# Shaping a two-helix minibinder against an AbiEii/AbiGii toxin

A lone histidine sits among the largely hydrophobic side chains of this binding site. The target is a bacterial nucleotidyl transferase of the AbiEii/AbiGii toxin family, and the binder was a 71-residue miniprotein with two helices. Nothing was tested at the bench, so all structures and effects on binding are model predictions.

Target sequence: MNGKPTIEELLEVQYFKLPGPALFEKDWYVVRALAAIAAVDPGDFRLVFGGGTALSRAYKLTKRMSEDVDLKIVCKTNPSRGALRKFRTDITDALLAAGFEFDPENEKHRVSMCKGHYTKYQLPYKALAQGNGLRPDVQIETSVWPLRRDAVEKPVISFVAEAYGRAAELPKIACSSVLETAAEKLVALTWRAGSELAGLREERDPTLVRHIYDLHMTRDAYDIGQTAALALEAMKADAETRGDRFPAWKKDPLGETLRAIKGIPNDPVFVEG

Starting binder: MTLKEVMEESDEIMKLFEEKLAQLIRERLPKAKSKKDLEKFERFVKRYKKKAPRVKFVLRLIQALAKEIES

A model of the two together, with the target as the first chain:
């Protein structure tokens, strides 16, 4: 693993038309956290890197700032509580061993919900570079979540390491396919319950705009029909396993789909911006 | 609700979304009197033009979901 970049290296990378040095520094910490978690012995679990950050940092299909690391914890059967607790503890310990200074008992740094099926980390770091609007922390979410299509192995390399021609800090990690990522974002846009199943994400994050951007920017990497079919597969499975959580969709799935179509272009964020 | 109804209403929503930019331009351009107003207006038009094709693509993707629901 490459050592922490200096402020001079962060400033020098700026000449490559990348975001400013504060973003390069955050990216380095994101990659360091991801590498630490990926090195944990997963036991009976499989760790899969997903979401918008995988689209930008693994697939290199988007350019937006992705501050959140989304990790699926995939298992073949319902895991024992003990096995999941051990894996989650090992992840927390790996982050501490990687040099992140946080208190696992402080809910601002780490919180677990849904019987450990969801954990959020907010890992502060001492920033060398300051940038407008960038918090000096790394945000990581782990969720027990199904994997419906084959994962794709990808390297992850920090902007600094790439700019200096250094080896990737993470040579290989299993990633959600672009098709499955797109289907999940389509579910989220269409079916607010999807974001509620991911559980306990901060509700004021403007994720709708990010989903629209990600879907459009990656449009050449997935088939529209296959994405829609996979989204429906996911919705049906979630509706069956969550009881009556989605009664409006069960009653009138086409009506709920039209509601989403009506809501998206009328959101003031898209019009007034 | 039927697929035909969903498709017809969503096509109309897409048309209205495009017309909304034209309406906003007609309303706001005459009111932009200062250099600062014109700069704000230019940023607004640029942002809307970037967002509009993204929104339209996503609406087509949701239409594809509606087709899958019926099939």
């Amino acid at each position: 693993m490459n050592g922490k970049p200096t402020i001079e290296e962060l400033l020098e990378v700026q000449y490559f038309k990348l975001p400013g040095p504060a973003l390069f520094e955050k990216d380095w910490y994101v990659v360091r956290a991801l590498a630490a978690i990926a090195a944990v012995d997963p036991g009976d679990f499989r760790l899969v890197f997903g979401g918008g950050t995988a689209l930008s940092r693994a697939y290199k299909l988007t350019k937006r700032m992705s501050e959140d690391v989304d990790l699926k914890i995939v298992c073949k059967t319902n895991p024992s509580r003990g096995a999941l607790r051990k894996f989650r503890t090992d992840i927390t310990d790996a982050l501490l061993a990687a040099g992140f200074e946080f208190d696992p008992e402080n809910e601002k740094h780490r919180v677990s919900m849904c019987k450990g099926h969801y954990t959020k980390y907010q890992l502060p770091y001492k920033a060398l570079a300051q940038g407008n609007g960038l918090r000096p922390d790394v945000q990581i979410e782990t969720s027990v979540w199904p994997l419906r299509r084959d994962a794709v192995e990808k390297p992850v390399i920090s902007f600094v390491a790439e700019a200096y021609g250094r080896a990737a800090e993470l040579p290989k990690i299993a990633c959600s396919s672009v098709l499955e990522t797109a289907a999940e974002k389509l579910v989220a846009l269409t079916w607010r319950a999807g974001s509620e199943l991911a559980g306990l994400r901060e509700e004021r994050d403007p994720t709708l705009v990010r989903h629209i951007y990600d879907l459009h920017m990656t449009r050449d990497a997935y088939d529209i029909g296959q994405t829609a079919a996979l989204a429906l597969e996911a919705m049906k499975a979630d509706a069956e396993t969550r009881g009556d959580r989605f009664p409006a969709w069960k009653k009138d799935p086409l009506g709920e789909t039209l509601r989403a179509i009506k809501g998206i272009p009328n959101d003031p964020v898209f019009v007034e911006g | 609700m039927t697929l035909k109804e969903v498709m017809e209403e969503s096509d109309e929503i897409m048309k209205l979304f495009e017309e909304k930019l034209a309406q906003l331009i007609r309303e706001r351009l005459p009111k932009a009197k200062s250099k600062k107003d014109l700069e704000k207006f230019e940023r607004f038009v640029k942002r809307y033009k970037k967002k509009a094709p993204r929104v339209k693509f996503v609406l087509r993707l949701i239409q594809a979901l509606a087709k899958e629901i019926e099939s």

Binder helix 2 ran past that histidine, target H216, and along a surface including target L186, I212, L215 and L232. Helix 1 lay against target L258, K262 and P265. Below, residues numbered up to 71 are the binder's, and higher numbers are the target's. Each step was compared with the baseline, the best design up to that point.

## The surface around K262 and F270

In step 1, E12→Y + L29→G + V55→T was predicted to be advantageous and became the baseline. On helix 1, E12 had made no lasting contact, whereas the tyrosine lay against target K262, plausibly using its ring to cover the lysine's hydrocarbon stem. Position 29 stayed out of the interface. On helix 2, T55 gave up valine's contact with target F270 and only grazed I212 and I261. Meanwhile, Y48 gained F270 and a hydrogen bond to the P265 backbone, and L24 reached V271. No single mutation could be credited.

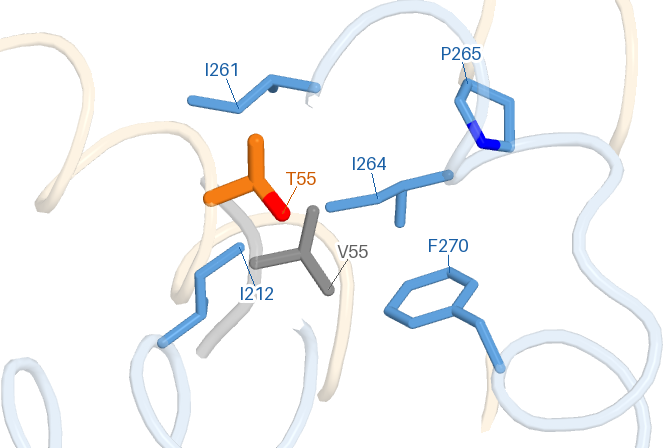
V55→T near target I212, I261 and F270, with the old side chain gray, the new one orange and target residues blue. Throughout, dashed lines are the polar contacts of just the one model drawn; only those that persist from model to model count as bonds in the text.

## The aromatic contacts at P265 and H216

Step 2, F17→Y + K20→W + F57→Y, ranked lower and was discarded. On helix 1, F17 had nestled against target I264, P265 and F270. Of these, tyrosine kept only P265, while hydrogen bonding to the I261 backbone. W20 preserved lysine's hydrogen bond to N266. On helix 2, Y57 retained phenylalanine's neighbors, target L215, H216, R219, Y222 and I224, and added a hydrogen bond to Y222. The new polar bonds may not have repaid the lost hydrophobic packing.

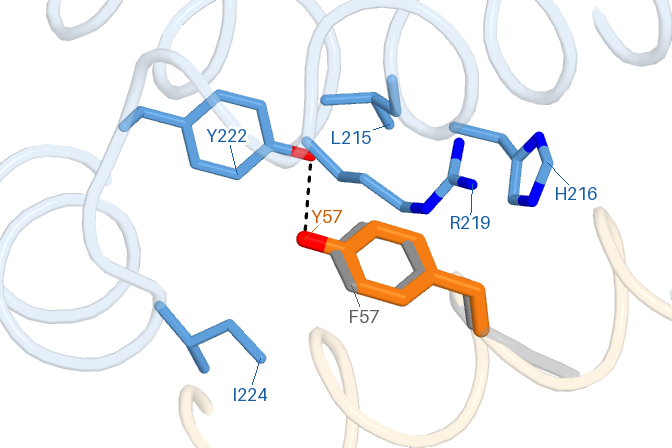
F57→Y among target L215, H216, R219, Y222 and I224.

F17→A + F44→Y + E68→L, in step 3, was predicted to be severely damaging. Alanine only brushed target P265, leaving the rest of the ring's patch vacant. On helix 2, Y44 kept V271 and added E272, while L68 touched A228 and A229 as glutamate had. Removing the ring at 17 seemed the likeliest cause.

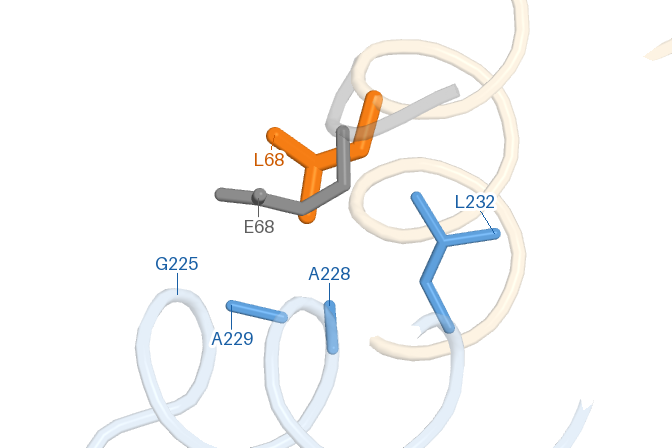
E68→L beside target A228, A229 and L232.

Step 4 introduced L16→F + K51→W + F57→V and was predicted to bind worse. F16, on helix 1, kept target K262 but lost P265. W51, on helix 2, traded lysine's hydrogen bonds to the F270 and G273 backbone for packing against V209, I212 and I264. The short V57 reached only H216 and R219. A new hydrophobic contact apparently could not offset these losses.

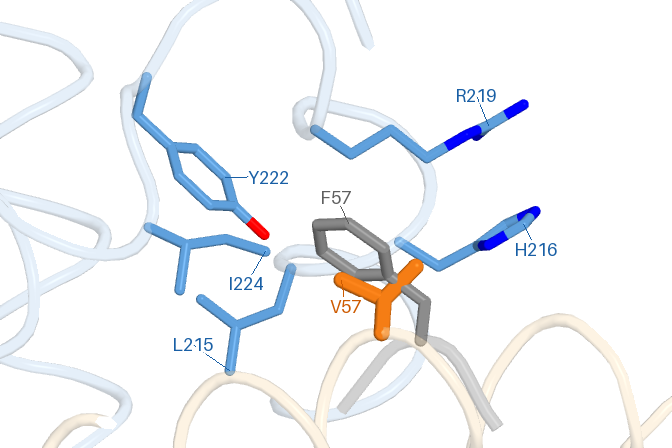
F57→V with target L215, H216, R219, Y222 and I224.

## Helix 2 between L186 and I212

The variant in step 5, F17→H + I62→L + E68→R, was a poorer predicted binder. Histidine, smaller and more polar than phenylalanine, scarcely met target P265. L62 exchanged isoleucine's contact with L258 for L186, T257, A260 and I261, and R68 added a hydrogen bond to the G225 backbone. Helix 1, however, lost both the E9 salt bridge and the Y12 packing at K262, which may have outweighed the gains on helix 2.

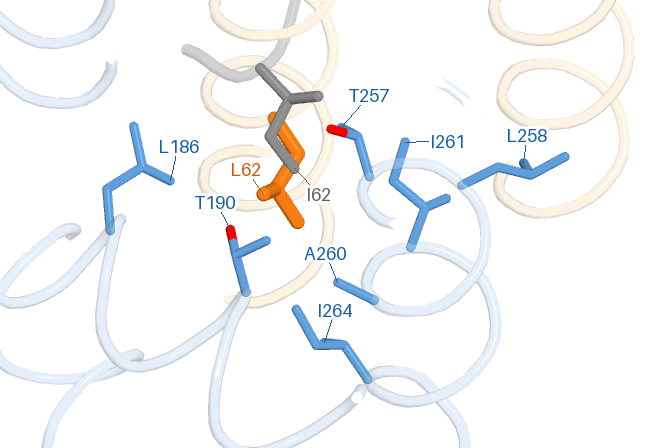
I62→L amid target L186, T257, L258, A260 and I261.

Step 6, Y48→L + R54→N + T55→Y, was predicted to be deleterious. L48 lost tyrosine's hydrogen bond to the target P265 backbone and its packing on F270 and V271. N54 hydrogen bonded to H216 but no longer reached Y213. Y55 did fill space against I212, I264 and F270, yet the salt bridge from binder R28 to target E272 disappeared. The binder seemed to have loosened its hold on this end of the site.

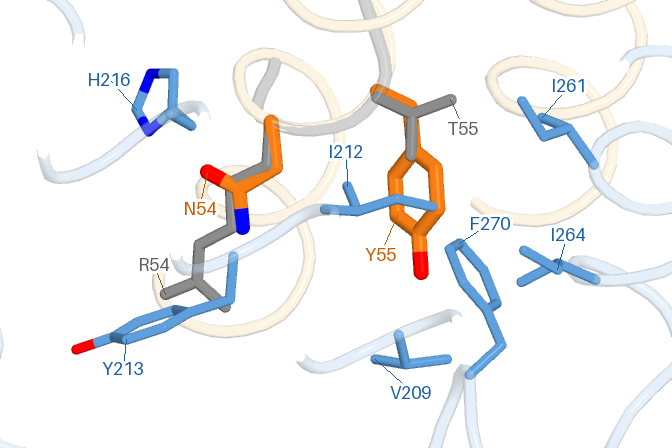
T55→Y and R54→N near target I212, Y213, H216, I264 and F270.

With F17→V + F57→I + I62→L, step 7 ranked lower. V17 made no stable contact, and I57 lost target L215 and Y222. L62 found the same neighbors as in step 5, but the binder shifted on the target and the E9 salt bridge broke. Branched aliphatic side chains appeared to be poor substitutes for the broad rings.

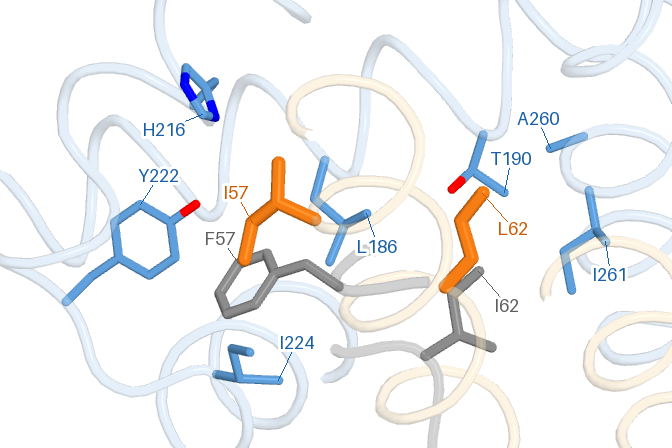
F57→I near target H216, Y222 and I224, and I62→L near L186, A260 and I261.

Step 8, F57→L + R60→E + A66→P, was predicted to bind far worse. No reliable binding arrangement emerged, so new contacts could not be read. R60 and A66 had only skimmed target I224 and L254, respectively. Proline lacks the backbone NH that a helix needs, so P66 may have distorted helix 2, compounding the removal of the F57 ring.

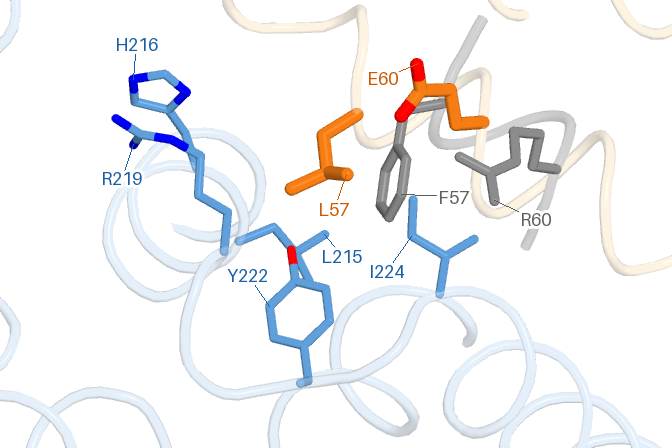
F57→L and R60→E with target L215, H216, R219, Y222 and I224.

## Along helix 2

In step 9, D37→E + L38→K + P53→A was predicted to be beneficial and became the new baseline. Positions 37 and 38 stayed clear of the target, and position 53 only grazed H216 before and after. T55 settled against target I212, while K20 lost its P265 packing and its hydrogen bond to N266. These contacts hardly explained the gain. Alanine favors a helix far more than proline does, so a steadier helix 2 was a plausible, untested explanation.

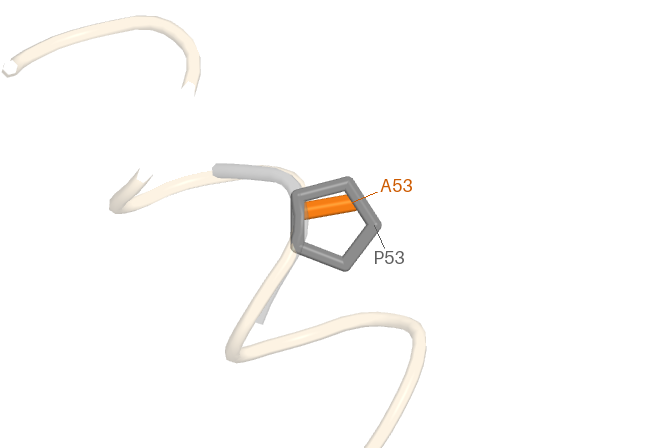
P53→A, with no target residue close enough to be drawn.

Step 10, V58→I + L65→I + E68→Q, was predicted to be neutral and was not retained. I58 added target L189 to valine's I212 and L215. I65 kept L186, A228, M235 and L254 but lost A231 and L232. Q68 also lost L232, while hydrogen bonding to the G225 backbone. These conservative changes may have balanced one another.

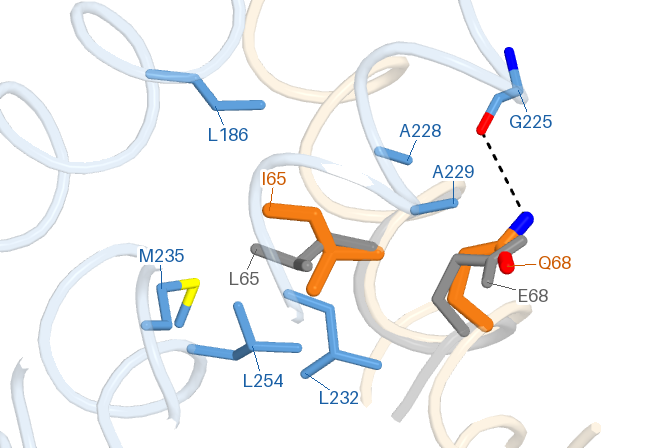
L65→I and E68→Q near target L186, G225, A228, L232 and M235.

## The target's L258 to E272 stretch

K20→M + R28→P + I62→E, in step 11, ranked far lower. The model could not place this binder with confidence. Previously, K20 had touched target N266, R28 had paired with E272, and I62 had rested on L258. Proline removed the salt-bridging charge and could have disrupted helix 1, while glutamate put a charge at a hydrophobic contact. Either might have been costly.

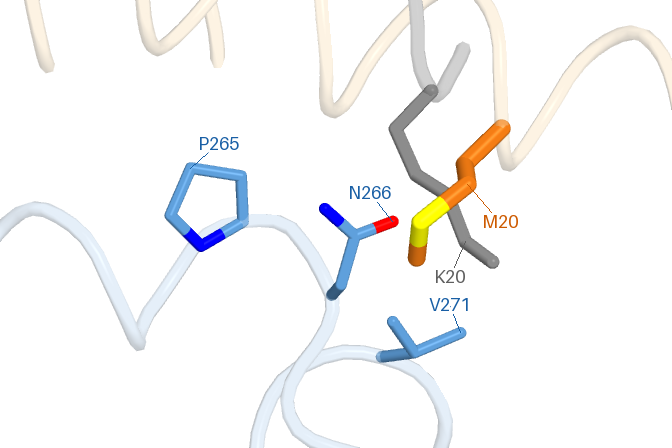
K20→M near target P265, N266 and V271, with the variant laid onto the baseline's pose.

Step 12, I13→Y + F44→E + A64→W, was a much poorer predicted binder. On helix 1, Y13 left target L258 and hydrogen bonded to the backbone from I261 to I264. On helix 2, E44 abandoned phenylalanine's contact with V271, and W64 leaned on I224 and G225, where alanine had made little contact. Binder Y12, K20 and L24 also lost packing. The bulky rings may have displaced the helices, while glutamate was ill suited to covering a valine.

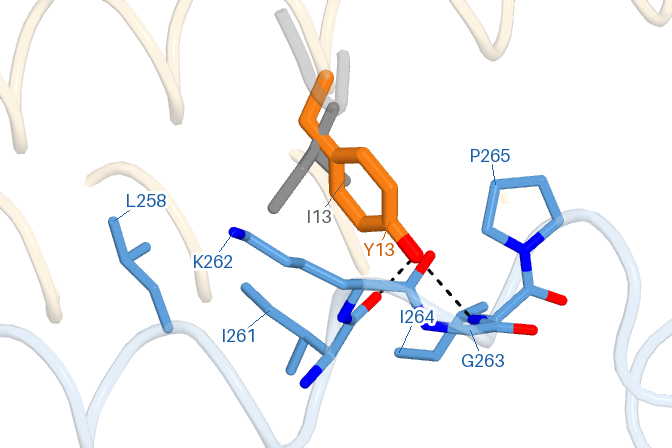
I13→Y beside target L258, I261, K262, G263 and I264.

In step 13, E9→K + F17→L + I69→V was predicted to be damaging. K9 still touched target L258, but a positive charge replaced the salt bridge partner of K262. L17 kept P265 and F270 without reaching I264. Near the end of helix 2, V69 lost L254 and only brushed L232. Each mutation gave something up, so the cost may have been shared.

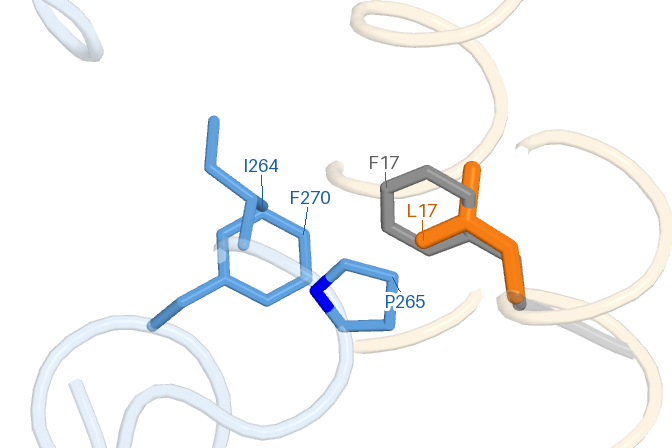
F17→L against target I264, P265 and F270.

Step 14, F44→Y + V58→M + L59→Y, was predicted to bind worse. Y44 had only a glancing contact with target V271. M58 reached L189 and I264 but lost L215, and Y59 kept leucine's I261 packing while adding a hydrogen bond to its backbone. On helix 1, Y12, I13 and K20 each lost packing, suggesting that larger side chains on helix 2 had nudged the neighboring helix.

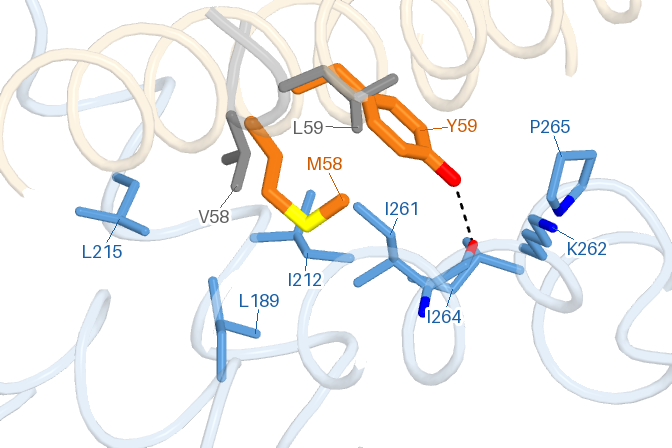
V58→M and L59→Y near target L189, I212, L215, I261 and I264.

E9→Q + L59→I + A66→V ranked lower in step 15. Q9 replaced the salt bridge to target K262 with a hydrogen bond and lost L258. I59 no longer held I261, although V66 made firmer contact with L254 than alanine had. Isoleucine and valine branch close to the backbone, which may have suited helix 2 less well.

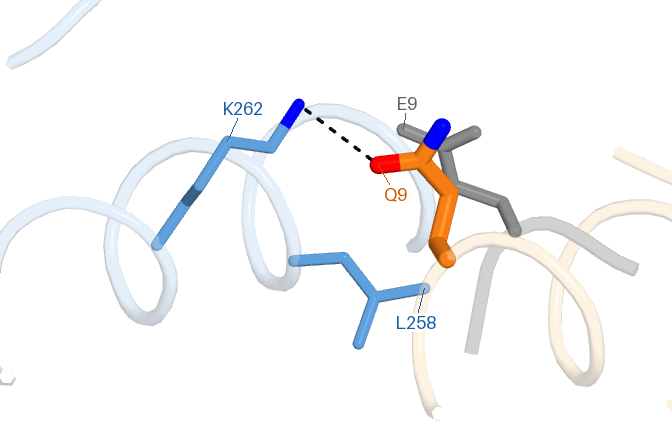
E9→Q beside target L258 and K262.

Step 16, E9→Q + K20→R + A66→S, was predicted to be tolerated, ranking about level, and the baseline stayed. Q9 again hydrogen bonded to target K262. R20 formed a hydrogen bond with N266, where lysine had only packed, and S66 skimmed L254 like alanine. Unless R20 compensated, the salt bridge was dispensable, pointing to L59→I or A66→V as the trouble in step 15.

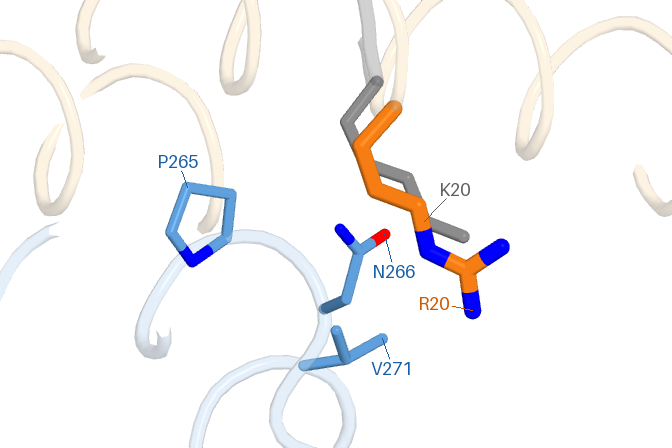
K20→R near target P265, N266 and V271.

In step 17, I13→L + F17→L + A64→V was predicted to be deleterious. L13 added target I261 to L258 and K262, and V64 sat more snugly against I224 and A228. However, L17 again missed I264, and Y48 lost its hydrogen bond to the P265 backbone, as in step 13. That repetition suggested that the F17 ring also helped position Y48.

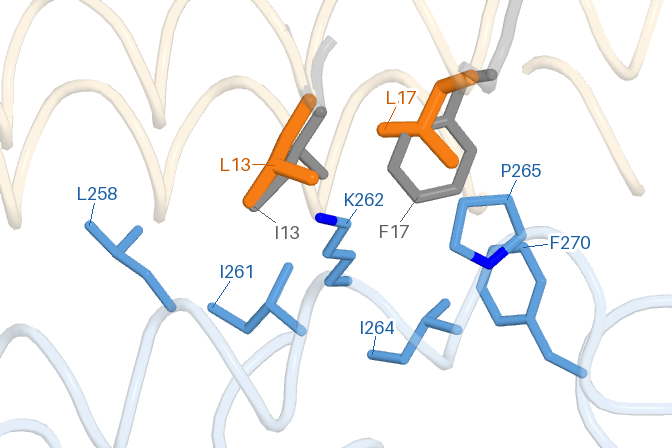
I13→L and F17→L along target L258, I261, K262, I264, P265 and F270.

## What the target wants from a binder

The best design came from step 9 and carried E12→Y + L29→G + D37→E + L38→K + P53→A + V55→T. It ranked far higher than the start, with a confidently predicted interface.

Final binder: MTLKEVMEESDYIMKLFEEKLAQLIRERGPKAKSKKEKEKFERFVKRYKKKAARTKFVLRLIQALAKEIES

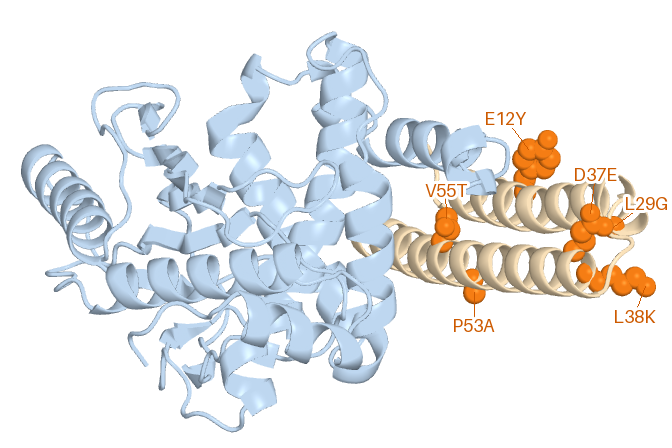
The final complex, with the target pale blue, the binder pale orange and side chains that differ from the start as orange spheres.

The predictions favor phenylalanine at binder position 17, against target I264, P265 and F270, and at 57, against L215, H216, R219, Y222 and I224. Every variant replacing either ranked lower, although always alongside other mutations.

They also favor aliphatic side chains at 13, 58, 59, 61, 62, 65 and 69 to cover the target's hydrophobic surface, with some latitude at 58 and 65. Target K262 is best met by tyrosine at 12 and glutamate or glutamine at 9. Around F270, V271 and E272, the favored pattern is a hydrophobic ring at 44, backbone hydrogen bonds from Y48 and K51, and a positive charge at 28. Positions 20 and 68 can accept similar polar residues.

The predictions argue against prolines within the helices, negative charge at 44 or 62, positive charge at 9, and bulky rings at 13, 59 or 64. Added hydrogen bonds were seldom predicted to help when established packing was lost with them.